Antibody Fv design against a Dermanyssoidea ACB domain-containing protein

The target was an ACB domain-containing protein from Dermanyssoidea, possibly a single domain of it. The site lay on a group of helices and their adjoining loops, with both nonpolar and charged side chains exposed.

Target sequence: MSDFEKVRELDTPVRETETHSDRPVQTKCAAEVKDLKTRPSDDELLQLYGLYKQATVGDVTSEAPGILDLKGKAKYNSWTSRKGLSQDAAKKEYCELVKQLKDKYN

Starting Fv: VH: EVHLVESGGGLVQPGRSLRLSCAASGFTFSDSYMHWVRQAPGKGLEWVSDINSDSSLIGYADSVKGRFTVSRDNAKNSLYLQMNSLRGEDTAIYYCAKEHSRTSPKNYNALDVWGQGTTVTVSS VL: DIQMTQSPILLSASVGDRVTITCRASQSIPSYLNWYQQRTNGSPRLLIYAEKYLQSGVPSRFSGSGSGTDFTLTINSLQPDDEADYYCQQSDLLPDMTFGAGTRLEIK

Residues are numbered sequentially along each chain, not by an antibody scheme. All structures and binding effects described here are model predictions, not experimental findings. Each round mutated the best design so far, called the template, and was compared with it.

1. Heavy-chain R102→L, light-chain Q27→F and light-chain P30→D came first. R102 had sat near the like-charged target R39, Q27 against target M1, and P30 at the edge of target K34. The ranking hardly moved, and the template stayed. L102 packed against target R39 and F27 against target P24, while D30 made little contact. Light-chain D96 lost its salt bridge to target K71, perhaps offsetting the relief of repulsion.

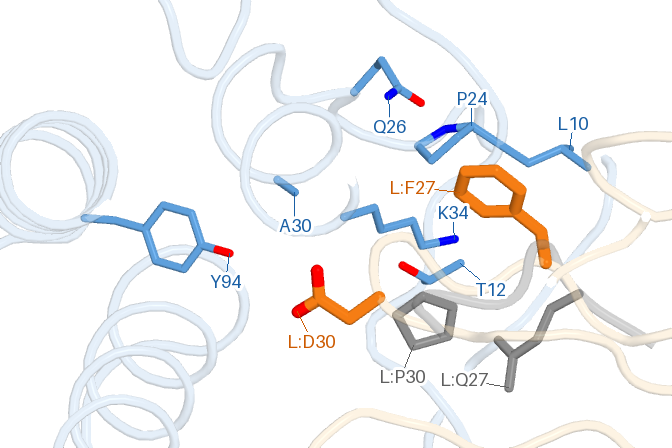
Light-chain Q27→F and P30→D near target P24, K34 and Y94, with old side chains gray, new ones orange and target residues blue. These views use one predicted model apiece and draw its polar contacts as dashes; the discussion ignores those that don't recur across predictions.

2. Heavy-chain L57→N replaced a CDR-H2 leucine that rested against target D42. The variant was strongly disfavored by the calculation and dropped. The model could not place it reliably, suggesting that leucine's nonpolar packing mattered even beside an acidic residue.

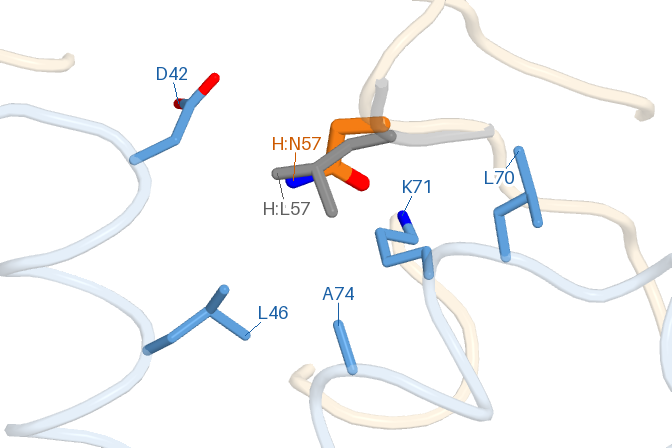
Heavy-chain L57→N overlaid on the template's pose, near target D42, L46 and K71.

3. Heavy-chain N109→F was combined with light-chain P30→F and L94→F. N109 had no stable contact, P30 grazed target K34, and L94 lay against target L45, L46 and K75. The modelled interface improved, and this became the template. In a shifted pose, F30 met target L48, Y52 and Y94, while F109 only brushed target R39. F94 kept the leucine's partners and added target D42 and K71. Greater burial of nonpolar surface probably helped, though no single mutation could be credited.

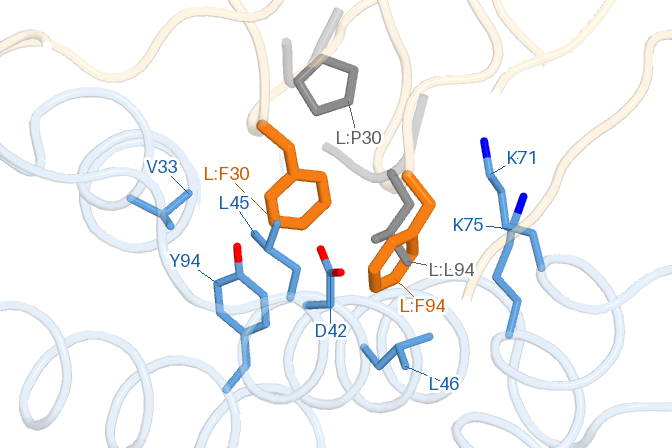
Light-chain L94→F and P30→F with target L45, L46, K75 and Y94.

4. Heavy-chain N107→I and light-chain Q27→R altered residues that only skimmed target R39 and E5, respectively. The design ranked far worse and was discarded. I107 reached target L46 and R27 reached target A31 and K34, but the pose moved and light-chain I29 left target A30 and Y52. The new contacts may have come at the cost of a better overall fit.

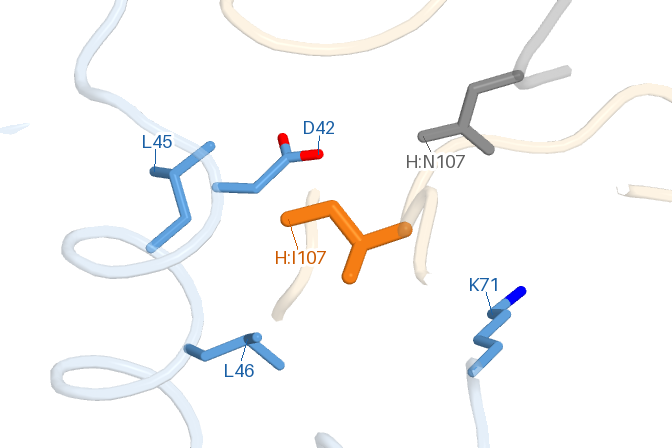
Heavy-chain N107→I with target D42, L45, L46 and K71.

5. Light-chain F94→L restored the original residue where phenylalanine contacted target D42, L45, L46, K71 and K75. The calculation was indifferent, so F94 stayed. Leucine still covered target L45, L46 and K75, and heavy-chain F109 gained target L45. An aromatic ring was apparently not essential here.

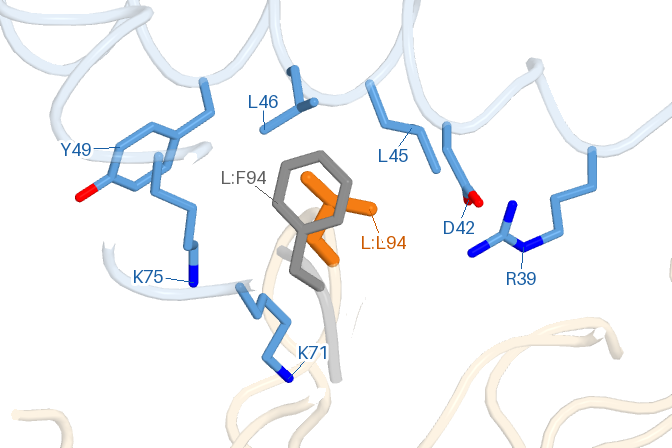
Light-chain F94→L with target L45, L46 and K75.

6. Light-chain F30→M exchanged the CDR-L1 ring lying against target L48, Y52 and Y94. The variant was level with the template by the score and was not adopted. Methionine retained only target Y52, while heavy-chain Y108 gained contacts with target P40 and the L36 backbone. Those gains may have compensated, or a flexible hydrophobic side chain may have sufficed.

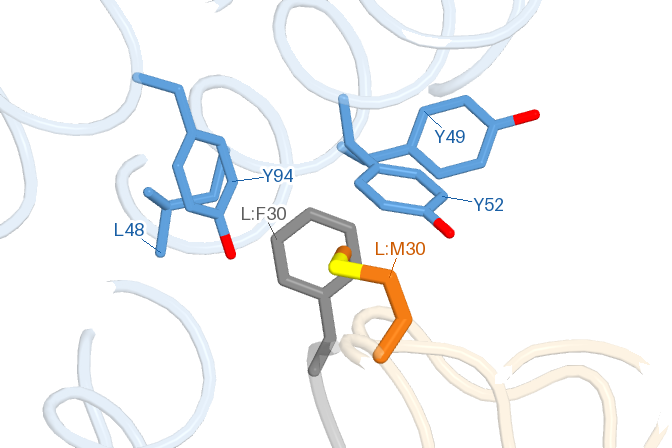
Light-chain F30→M with target L48, Y49, Y52 and Y94.

7. Heavy-chain S55→V and S56→W accompanied light-chain I29→W. The serines had only slight contact with target L70, and I29 packed against target A30 and Y52. By the model, the variant was much less likely to bind, and it was set aside. No dependable pose emerged. The bulky tryptophans may have caused crowding, but the cause was not isolated.

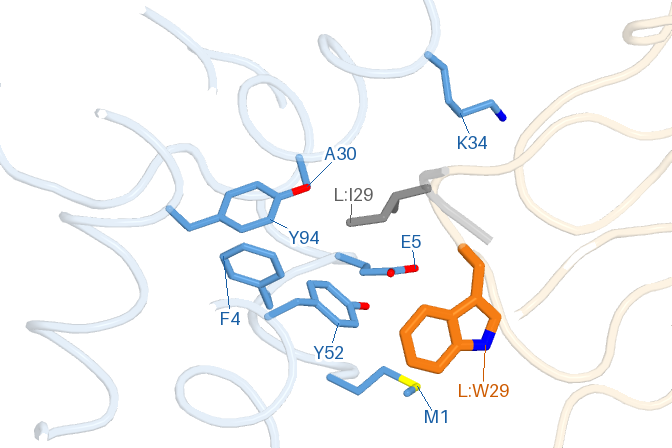
Light-chain I29→W overlaid on the template's pose, near target A30, K34 and Y52.

8. Heavy-chain Y33→R and S55→K were paired with light-chain F94→A. Y33 had packed against target R39 and D42 and hydrogen-bonded to the latter, S55 bordered target L70, and F94 covered the patch around target L45 and L46. The result was inferior by the score, leaving the template unchanged. The pose shifted, and R33 formed a salt bridge with target D42 but approached the positive target R39 and K71. K55 and A94 made little contact. Repulsion and lost packing were both plausible causes.

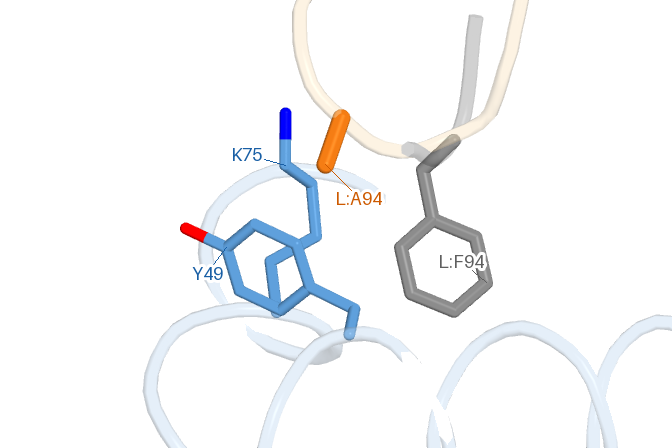
Light-chain F94→A with target Y49 and K75.

9. Light-chain P95→F changed a CDR-L3 proline whose contact was a backbone hydrogen bond to target K71. The calculation favored the mutation, and it was carried forward. F95 kept that bond and packed against target D42, L45, L46 and K71, while neighbouring F94 moved toward target L48. The ring probably covered nonpolar surface that proline could not reach.

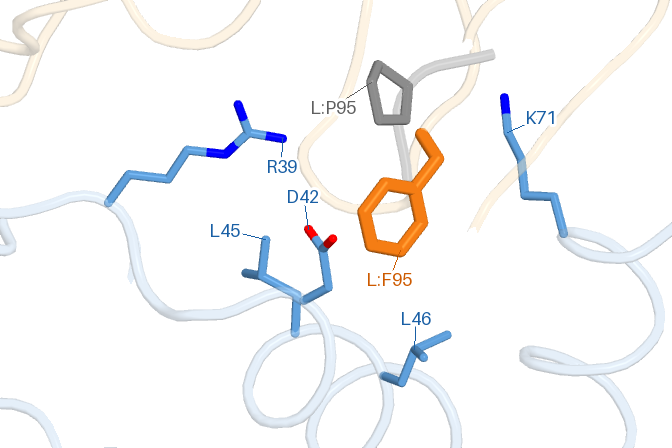
Light-chain P95→F with target D42, L45, L46 and K71.

10. Heavy-chain I58→L and light-chain L93→Q were tested together. I58 had rested on target L70 and hydrogen-bonded to target K71, backbone to backbone, while L93 touched target V33 and L45. The design ranked about the same and was not kept. L58 preserved the isoleucine's interactions. Q93 traded target L45 for a hydrogen bond to target Y94, apparently an even exchange.

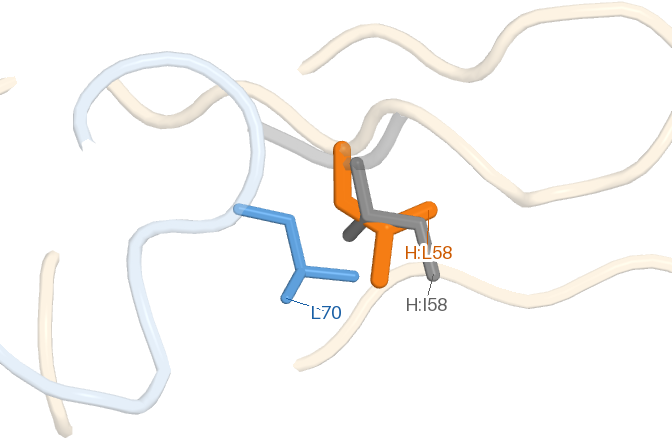
Heavy-chain I58→L beside target L70.

11. Heavy-chain S55→D and G59→K came with light-chain F95→P. S55 and G59 had skirted target L70 and K71, respectively, and F95 lay across target D42, L45, L46 and K71. The modelled interface deteriorated, so the template stood. The pose moved, and D55 remained peripheral. K59 formed a salt bridge with target D69 as heavy-chain K65 lost its own, and P95 kept only the backbone bond. Losing the ring probably contributed, consistent with round 9.

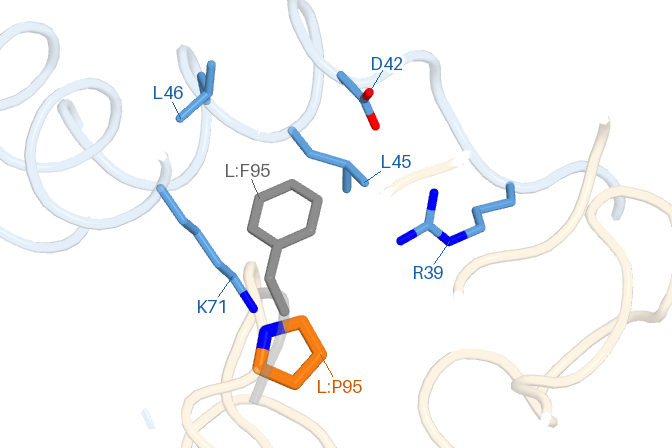
Light-chain F95→P with target D42, L45, L46 and K71.

12. Heavy-chain S55→I and T103→W were joined by light-chain F95→R. S55 and T103 had been marginal to target L70 and K37, respectively, whereas F95 packed on the patch around target L45 and L46. This combination was heavily disfavored by the calculation and abandoned. Its pose was uncertain. A positive charge beside those leucines and target K71 was a plausible liability, although the other mutations could have contributed.

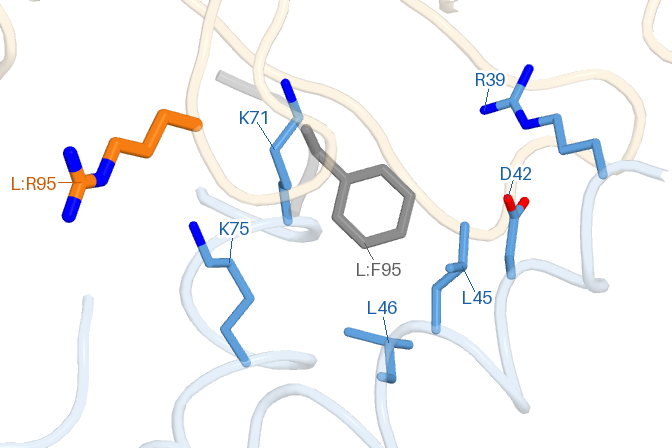
Light-chain F95→R overlaid on the template's pose, near target L45, L46 and K71.

13. Heavy-chain L57→Y, Y108→H and F109→I were made together. L57 had contacted target D42 and L46, and F109 target R39. Y108 had packed against target T38 and R39 and hydrogen-bonded to the target L36 backbone. The variant was far inferior by the score and went no further. Y57 added target K71 and I109 kept target R39, but H108 had no stable partner. The pose shifted and light-chain F30 left target Y52 and Y94, so the larger residue at heavy-chain position 57 may have disturbed the fit.

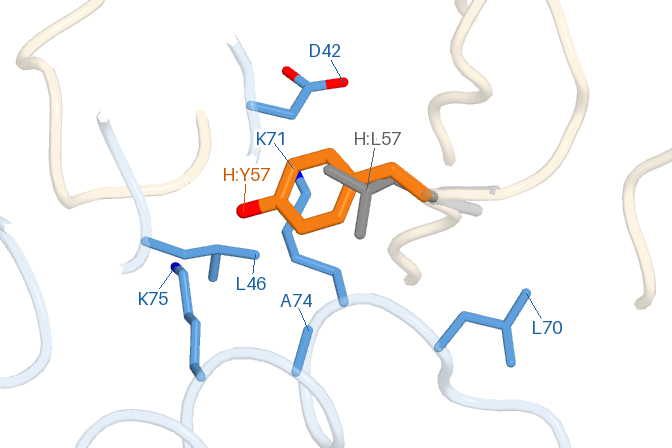
Heavy-chain L57→Y with target D42, L46 and K71.

14. Heavy-chain D50→N and K106→V neutralized residues that formed salt bridges with target K71 and D35, respectively. Binding became less likely, by the model, and neither was retained. N50 scarcely reached target K71 and V106 had no lasting contact. Light-chain D96 picked up target K71, but this apparently did not make up for the lost charge pairs.

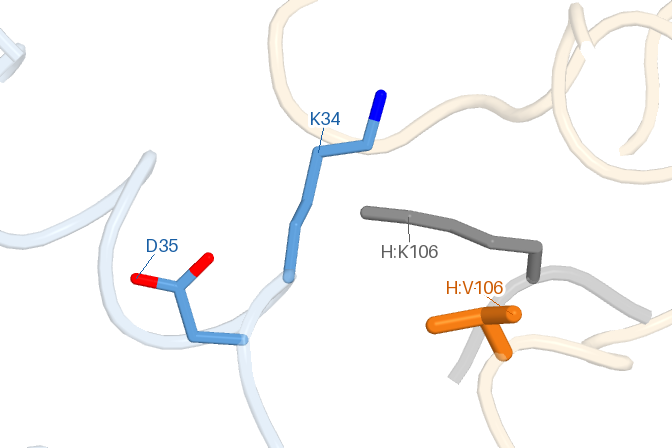
Heavy-chain K106→V with target K34 and D35.

15. Heavy-chain Y33→W and Y108→S changed two tyrosines. Y33 had packed against target R39 and D42, hydrogen-bonding to D42, and Y108 had engaged target L36, T38 and R39. The design ranked better and became the template. W33 kept the hydrogen bond and packed against target D42 and K71. S108 made no stable contact, but heavy-chain R102 and N107 gained packing on target T38 and R39, respectively. The larger indole and a resettled CDR-H3 could each have helped.

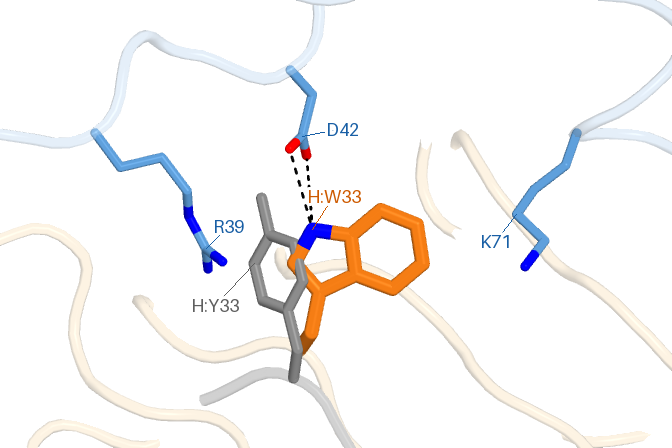
Heavy-chain Y33→W with target R39, D42 and K71.

The round 15 design was the best overall, ranking far above the start with a confidently predicted interface. It carried heavy-chain Y33→W, Y108→S and N109→F, and light-chain P30→F, L94→F and P95→F.

Final Fv: VH: EVHLVESGGGLVQPGRSLRLSCAASGFTFSDSWMHWVRQAPGKGLEWVSDINSDSSLIGYADSVKGRFTVSRDNAKNSLYLQMNSLRGEDTAIYYCAKEHSRTSPKNSFALDVWGQGTTVTVSS VL: DIQMTQSPILLSASVGDRVTITCRASQSIFSYLNWYQQRTNGSPRLLIYAEKYLQSGVPSRFSGSGSGTDFTLTINSLQPDDEADYYCQQSDLFFDMTFGAGTRLEIK

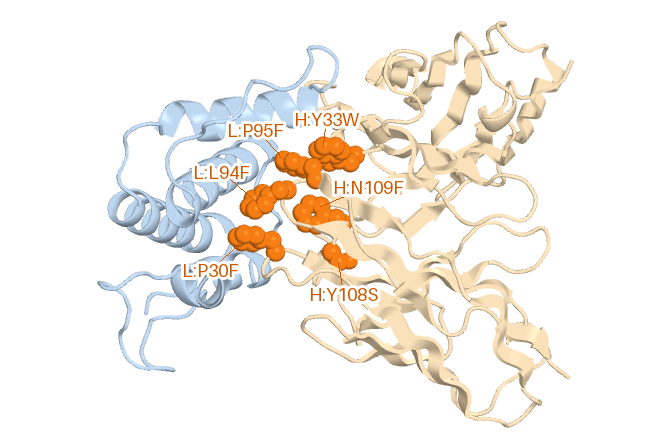
The final complex, with the target pale blue, the binder pale orange and side chains that differ from the start as orange spheres.

The predictions favored hydrophobic cover over target L45 and L46, most clearly from phenylalanine at light-chain position 95, with leucine at heavy-chain 57 and phenylalanine or leucine at light-chain 94. Target Y52 accepted phenylalanine or methionine at light-chain 30, and target L70 accepted isoleucine or leucine at heavy-chain 58.

Around this patch, the favored designs hydrogen-bonded to target D42 through heavy-chain W33 and N52. They met target K71, R39 and K75 with acidic residues, respectively heavy-chain D50, heavy-chain E99 and light-chain D96.

The clearest mutation to avoid was heavy-chain L57→N. On evidence from combined mutations only, the predictions also argued against arginine at heavy-chain 33 or light-chain 95, alanine at light-chain 94, removing the heavy-chain D50 and K106 charges together, and extra bulk at heavy-chain 55 to 57 or light-chain 29.